Point mutations in a minibinder designed against a Pseudomonas YlbF family regulator

The target was a YlbF family regulator from Pseudomonas.

Target sequence: MDMQALKQTAIELRKQLELYKAKEPAALALYGQMESLISAAERGEIDTEVEARNIPGHRIMDESNLRNYRALSVAYSNFYVELIDGRSSDTLKIIEDIMKKVRP

Starting binder sequence: GRSLKEKLKEAIREFIKFSVKSLKDAKENIPKYEALLKYLLRKYLEKVLGFKPENVNVNVYIEVDEDGIDVEVDVQFLDKGATLPIKVRVN

The two are predicted to dock like this:
């Protein structure tokens, strides 16, 4: 697990949630669901992969306006990917191979 | 050459083919595969196709049935106010 990357994605997700929470009820709800994971990541308390079933917020992202705010959507996705250790060598290799194979 | 839509469809098919272990795995882990595919497509658009990151937003939706996997992707071009819808079925 890349704990420094996880921490940085948590910081960015908090930043985006703080920017939108006052004007978007869904952002306030997502913040409530994610805050404990964000806080634990910021404190370096998450050192192993989190199972996907234990990561909240996916339904809110899919069913609300939040998916249309690019910076927030990217921040959520990046934090999710780090939480599941999704940049592990096997996953990164698959992604790199696809990027080489599907050329312009 | 191949159109943007055709290139993205190929990337989606390759991702599902090599990342998903079974229909059960896909069904139990939909949010995981949506997040990973969104990451791939964002990186592909930015790094391979040269789109500016701030101009593109990607949304991914996966559904799984007894025979296969349906993937829907909306690529939003924020600078143009346009959306490219992409639908892929993988059996």
């Amino acid at each position: 697990m890349d704990m420094q990357a996880l921490k940085q994605t948590a910081i960015e997700l908090r930043k985006q949630l703080e920017l939108y929470k006052a004007k978007e009820p869904a952002a306030l709800a997502l913040y409530g669901q994610m805050e404990s994971l964000i806080s634990a990541a910021e404190r370096g308390e998450i050192d192993t992969e989190v199972e996907a079933r234990n990561i909240p917020g996916h339904r809110i992202m899919d069913e609300s306006n939040l998916r249309n705010y690019r910076a927030l959507s990217v921040a959520y996705s990046n934090f999710y990917v780090e939480l599941i250790d999704g940049r592990s060598s096997d996953t990164l290799k698959i992604i790199e191979d696809i990027m080489k194979k599907v050329r312009p | 050459g191949r159109s943007l839509k055709e290139k993205l469809k190929e990337a989606i098919r390759e991702f599902i083919k090599f990342s998903v272990k079974s229909l059960k795995d896909a069904k139990e882990n939909i949010p995981k595969y949506e997040a990973l595919l969104k990451y791939l497509l964002r990186k592909y658009l930015e790094k391979v196709l040269g789109f500016k990151p701030e101009n593109v937003n990607v949304n991914v939706y996966i559904e799984v049935d007894e025979d296969g996997i349906d993937v829907e992707v909306d690529v939003q071009f924020l600078d143009k106010g346009a959306t490219l819808p992409i639908k892929v079925r993988v059996n």

All structures and effects on binding were predicted computationally, not measured.

In round 1, valine 48, which lay in the binder's second helix against target Met99 and Pro104, was mutated to methionine. Predicted affinity was essentially unchanged, and the starting sequence remained the working design. Met48 touched the same residues, so its extra length apparently added nothing useful.

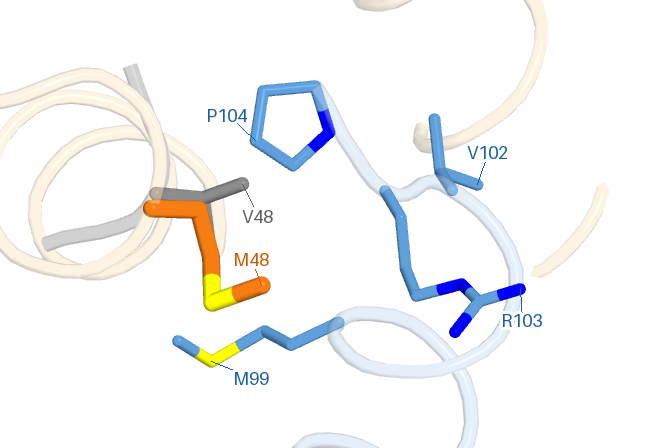
Binder valine 48 (gray) to methionine (orange), with target Met99, Val102, Arg103 and Pro104 (blue). In every panel, a dashed line is a polar contact in that particular model; the text goes by what most predictions agree on, which may be fewer bonds.

Round 2 changed asparagine 59, a first-strand residue resting against target Arg67, to tyrosine. The result was a large predicted loss, and asparagine was retained. The variant could not be placed reliably on the target, so its contacts were unknown. An aromatic ring may have been a poor substitute for the small polar amide.

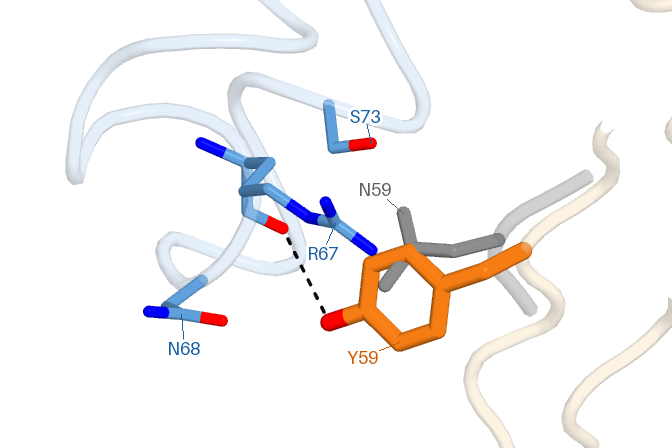
Asparagine 59 to tyrosine, with target Arg67, Asn68 and Ser73.

Proline 31, in the binder's second helix, contacted target His58 and Tyr80 and was mutated to alanine in round 3. The variant scored level with the working design and was not kept. Ala31 preserved these contacts, suggesting that the proline ring was dispensable. Elsewhere, binder Arg42 gained a hydrogen bond to target Ser77, and binder Val48 reached target Arg103.

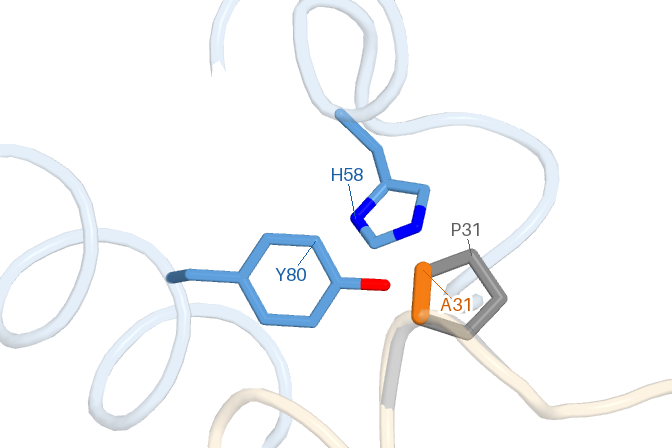
Proline 31 to alanine, with target His58 and Tyr80.

Round 4 changed the adjacent lysine 32 to tyrosine. The lysine lay against target Ile84, and its backbone was hydrogen-bonded to target Tyr80. The modelled interface deteriorated sharply, and the mutation was rejected. No dependable bound arrangement emerged, leaving the cause uncertain, although a rigid ring might not fit where a flexible chain did.

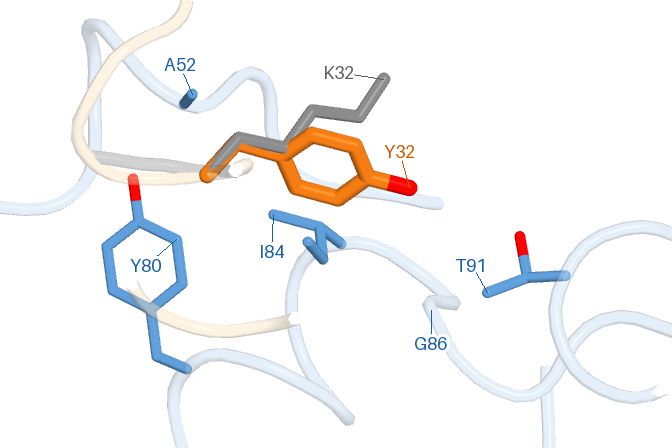
Lysine 32 to tyrosine, overlaid on the earlier design's pose, with target Tyr80, Ile84 and Gly86.

In round 5, isoleucine 86, a third-strand binder residue with no persistent target contact, was mutated to valine. Predicted affinity stayed about the same, and isoleucine was kept. Valine made no lasting contact either, consistent with a conservative change outside the interface.

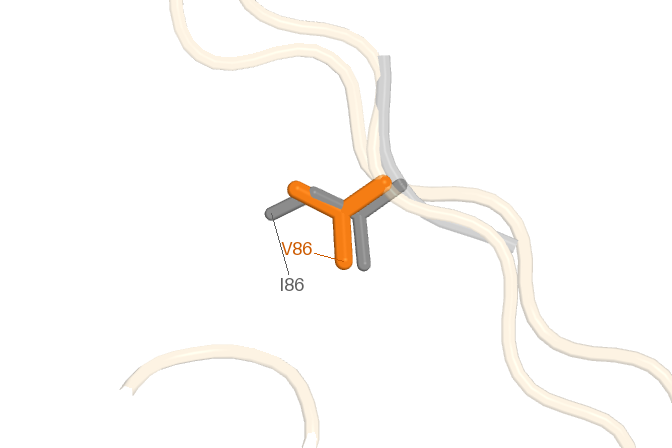
Isoleucine 86 to valine, with no target residue near enough to show.

Round 6 changed asparagine 57 to tyrosine. This first-strand asparagine hydrogen-bonded to the backbone of target Arg67 and leaned on target Arg70. The variant scored far below the working design and was discarded. Tyr57 nevertheless kept those interactions, touched target Ser73 and Val74, and hydrogen-bonded to Ser73. Other contacts shifted: binder Val60 gained a backbone hydrogen bond to target Arg67, while binder Glu14, Lys38 and Arg42 lost packing against target Lys101, Ser77 and Val74, respectively. Accommodating the ring may have disturbed the wider interface more than the added contacts could repay.

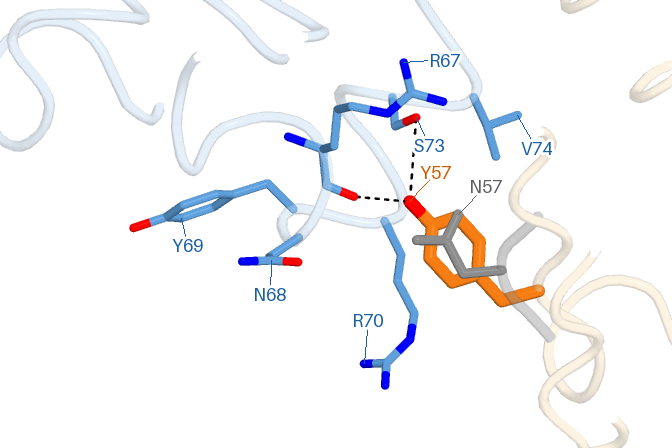
Asparagine 57 to tyrosine, with target Arg67, Arg70, Ser73 and Val74.

Lysine 7, in the binder's first helix, touched the target's terminal Pro104 and was mutated to leucine in round 7. Predicted affinity was higher, and the variant became the working design. Leu7 still met Pro104, whose nonpolar ring plausibly suited an uncharged, hydrophobic partner. Binder Arg42 gained a hydrogen bond to target Ser77, while binder Lys38 and Val48 lost contact with target Ser77 and Pro104, respectively. That bond had appeared without benefit in round 3, so it was unlikely to explain the gain alone.

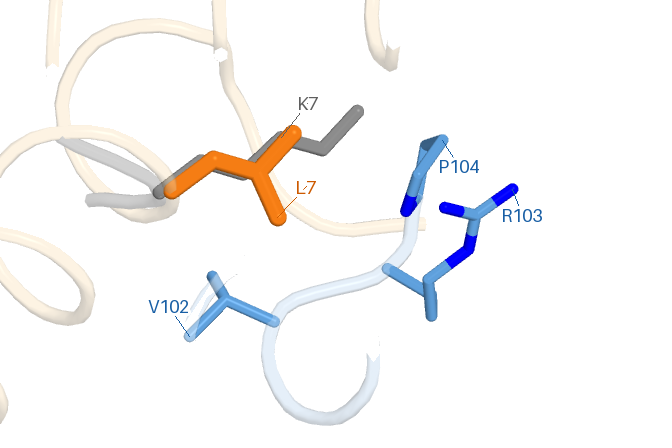
Lysine 7 to leucine, with target Val102, Arg103 and Pro104.

Round 8 changed leucine 40 to phenylalanine in the second helix, where the leucine then sat against target Ile95, Ile98 and Met99. The modelled interface improved, and the mutation was carried forward with Leu7. Phe40 contacted Ile95 and Ile98, but neither it nor binder Tyr44 still touched Met99. The broad ring may have fitted the hydrophobic face of this target helix better, although the contacts alone did not explain the gain.

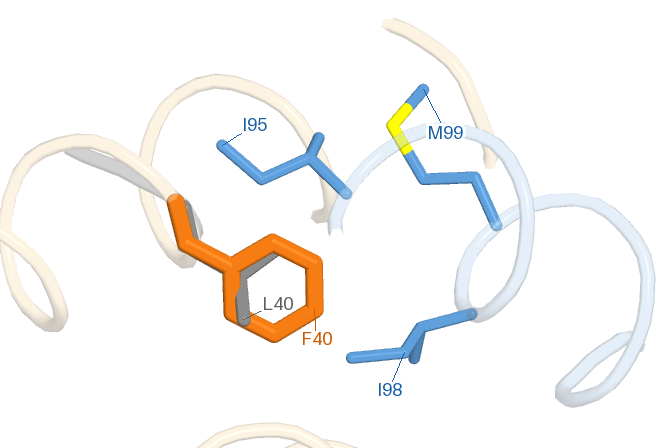
Leucine 40 to phenylalanine, with target Ile95, Ile98 and Met99.

In round 9, binder asparagine 59, still against target Arg67, was mutated to tryptophan. The variant underperformed in silico and was dropped. Trp59 stayed on Arg67, but binder Tyr61 and Arg42 lost their hydrogen bonds to target Arg67 and Ser77, respectively, and binder Glu34 no longer packed against target His58. As with tyrosine, a large ring seemed unable to stand in for the amide.

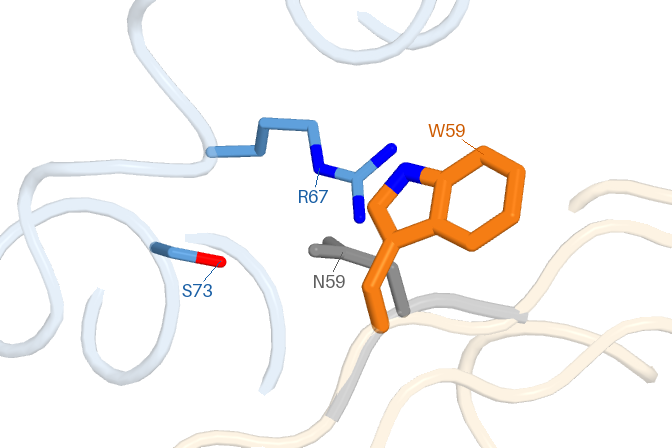
Asparagine 59 to tryptophan, with target Arg67 and Ser73.

Tyrosine 61, on the binder's first strand, touched target Asp62 and hydrogen-bonded to target Arg67. Round 10 changed it to glycine. There was no clear predicted gain or loss, and tyrosine stayed. Gly61 had no stable target contact, which suggested that the tyrosine's interactions contributed little and that losing its hydrogen bond had not driven the previous result.

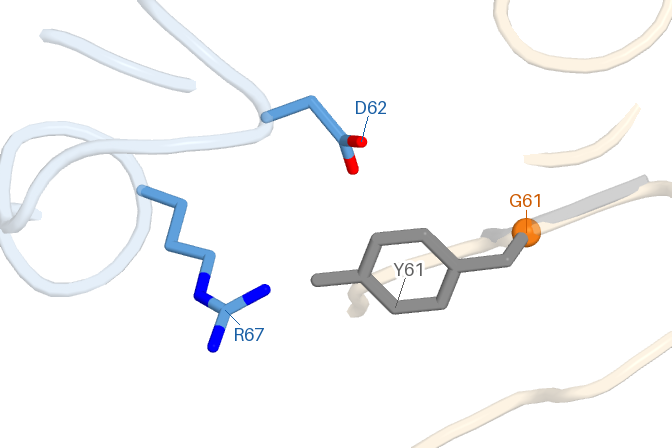
Tyrosine 61 to glycine, with target Asp62 and Arg67.

Round 11 changed binder proline 31, seated against target His58 and Tyr80, to serine. The variant performed comparably in silico and was not adopted. Ser31 touched His58 and hydrogen-bonded to Tyr80, and the backbone of binder Lys32 regained its bond to Tyr80. Such bonds may only have offset the cost of removing polar groups from water.

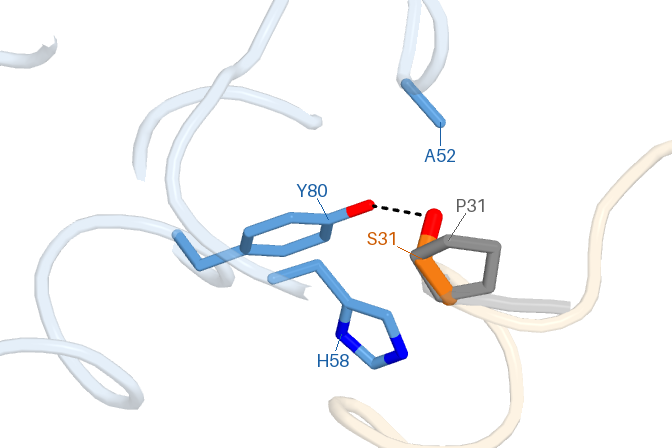
Proline 31 to serine, with target Ala52, His58 and Tyr80.

In round 12, lysine 38, which hydrogen-bonded from the second helix to target Ser73, was mutated to threonine. Predicted affinity hardly moved, and the working design stood. The shorter Thr38 lost the bond and only grazed target Ser77, so the lysine's interaction appeared to be a minor one.

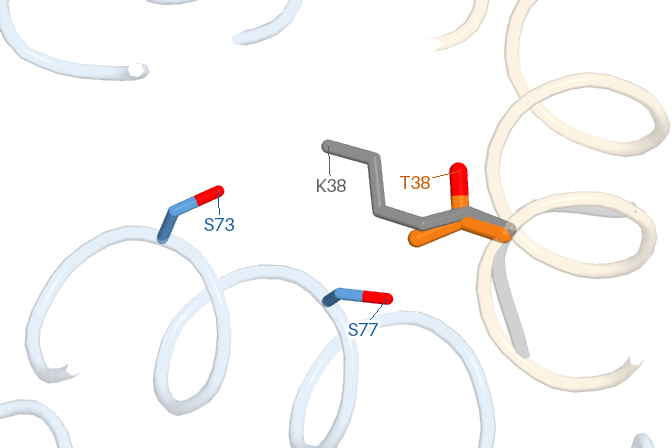
Lysine 38 to threonine, with target Ser73 and Ser77.

Alanine 35, also in the binder's second helix, touched target Tyr80 and was mutated to glutamine in round 13. The variant outperformed the working design in silico and replaced it, with Leu7 and Phe40 retained. Gln35 lay against target Tyr76, Ser77 and Tyr80 and hydrogen-bonded to Ser77. The longer side chain probably filled space beyond alanine's reach while giving the serine a polar partner.

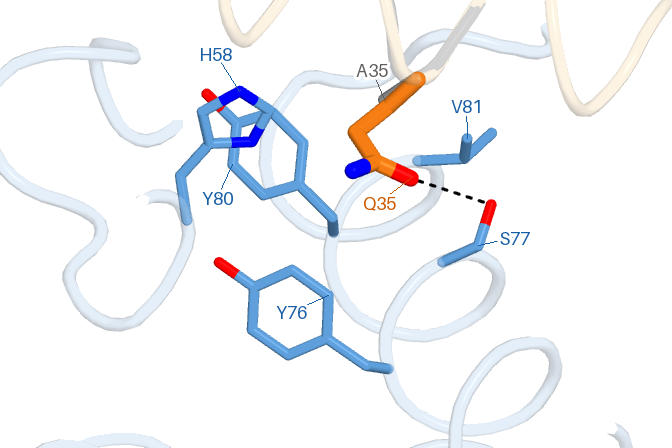
Alanine 35 to glutamine, with target Tyr76, Ser77 and Tyr80.

Round 14 changed binder asparagine 59, in contact with target Arg67, to aspartate. Predicted affinity was lower, and asparagine was again retained. Asp59 touched Arg67 without forming a salt bridge. Binder Tyr61 and Leu78 lost contact with target Asp62 and Arg70, respectively, and binder Gln76 lost its hydrogen bond to target Asn68. Because aspartate matches asparagine closely in size, bulk could not explain every loss here; the site seemed to favor a side chain that was both compact and neutral.

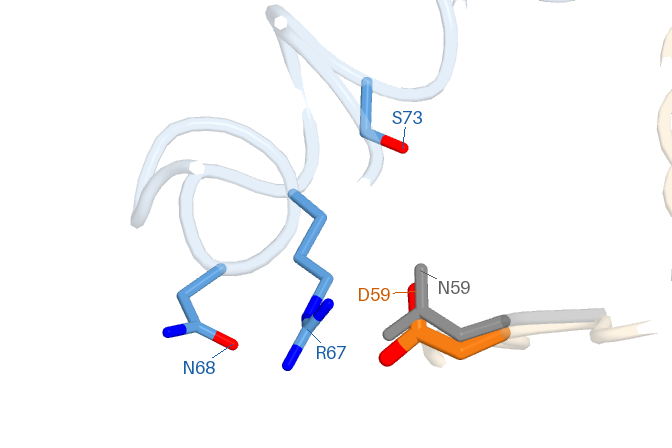
Asparagine 59 to aspartate, with target Arg67, Asn68 and Ser73.

In round 15, leucine 49, which met target Pro104 from the second helix, was mutated to glutamine. The modelled interface was neither better nor worse, and leucine was kept. Gln49 only brushed Pro104, while binder Leu7 picked up contacts with target Val102 and Arg103, possibly compensating.

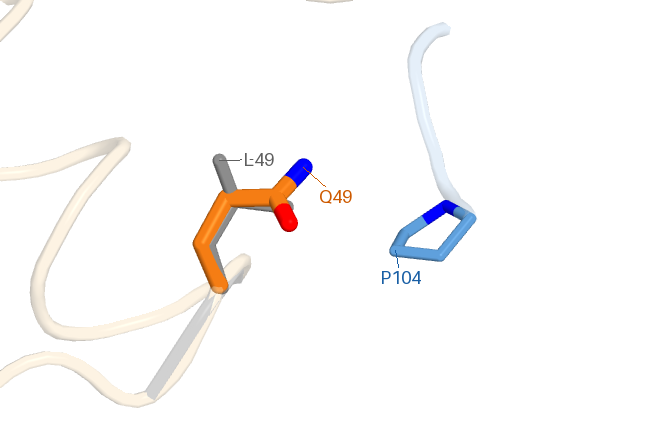
Leucine 49 to glutamine, with target Pro104.

Round 16 changed binder tyrosine 61, which lay against target Asp62 and hydrogen-bonded to target Arg67, to methionine. The variant scored on a par with the working design and was set aside. Like glycine, methionine made no sustained target contact, supporting the inference that this position mattered little.

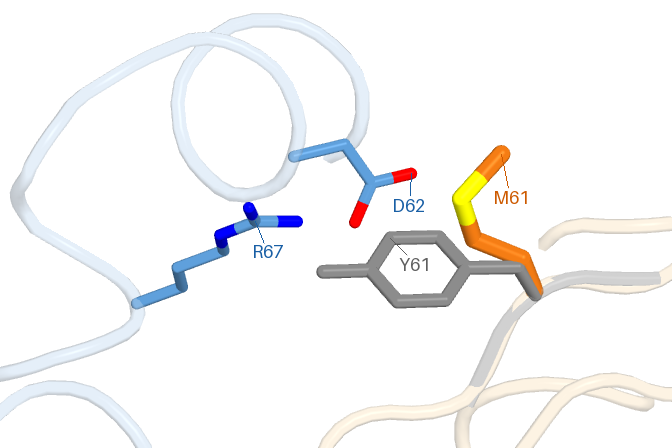
Tyrosine 61 to methionine, with target Asp62 and Arg67.

Glutamate 10, in the binder's first helix, rested on target Val102 and was mutated to aspartate in round 17. Predicted affinity was similar, and glutamate remained. Asp10 kept the charge but scarcely reached Val102, implying that this contact was peripheral.

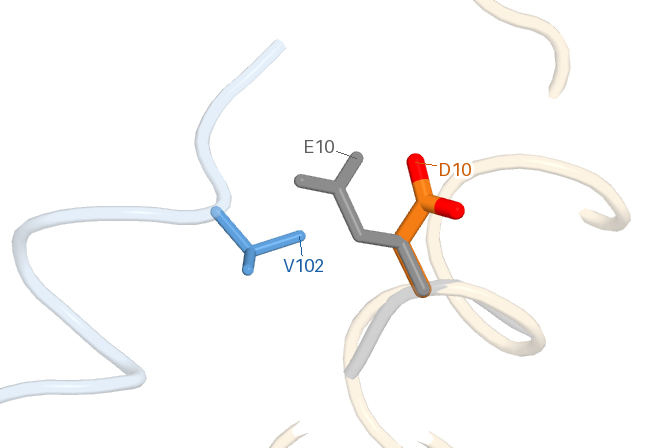
Glutamate 10 to aspartate, with target Val102.

In round 18, binder leucine 49, lying against target Pro104, was mutated to isoleucine. The mutation was neutral in silico and was not carried forward. Ile49 maintained the contact. Together with the glutamine variant, this suggested a position tolerant of changes in both shape and polarity.

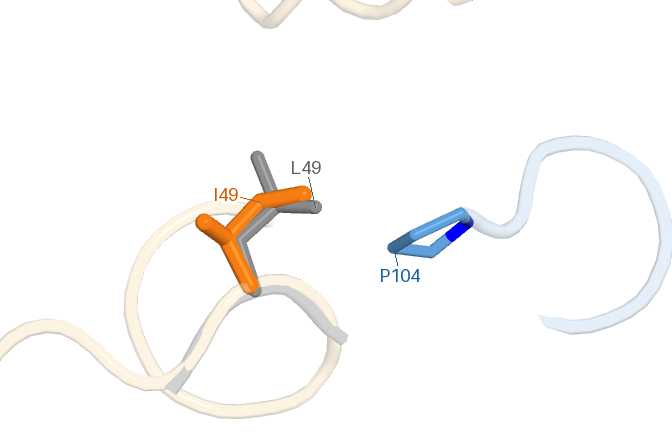
Leucine 49 to isoleucine, with target Pro104.

The best design overall was that of round 13, combining lysine 7 to leucine, leucine 40 to phenylalanine and alanine 35 to glutamine. It scored far above the starting design, and its interface was predicted with confidence.

Final binder sequence: GRSLKELLKEAIREFIKFSVKSLKDAKENIPKYEQLLKYFLRKYLEKVLGFKPENVNVNVYIEVDEDGIDVEVDVQFLDKGATLPIKVRVN

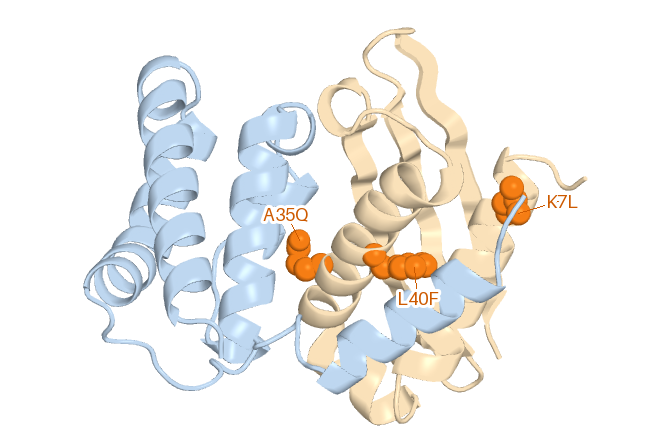
The whole final complex, with the target in pale blue, the binder in pale orange and side chains that differ from the start as orange spheres.

Taken together, the predictions favored hydrophobic side chains against the target's C-terminal region: leucine at binder position 7 beside target Pro104, and phenylalanine at position 40 on target Ile95 and Ile98. Binder Phe15, Phe18, Tyr39 and Tyr44 also covered this region, although they were not varied. At position 35, the predictions preferred a longer, neutral polar side chain able to lie against target Tyr76 and Tyr80 while hydrogen-bonding to Ser77. On the binder's first strand, they favored compact amides at positions 57 and 59, facing the target surface around Arg67 and Arg70, and at position 32 they favored keeping lysine beside target Ile84.

The substitutions to avoid, according to the predictions, were tyrosine at binder positions 32 and 57, and large aromatic residues or aspartate at position 59, despite the neighboring positive charge of target Arg67. Binder positions 10, 31, 38, 48, 49, 61 and 86 accepted the replacements tried without clear effect. Added contacts alone were a poor guide to predicted affinity, which seemed to depend more on whether a side chain suited the space and polarity of its site.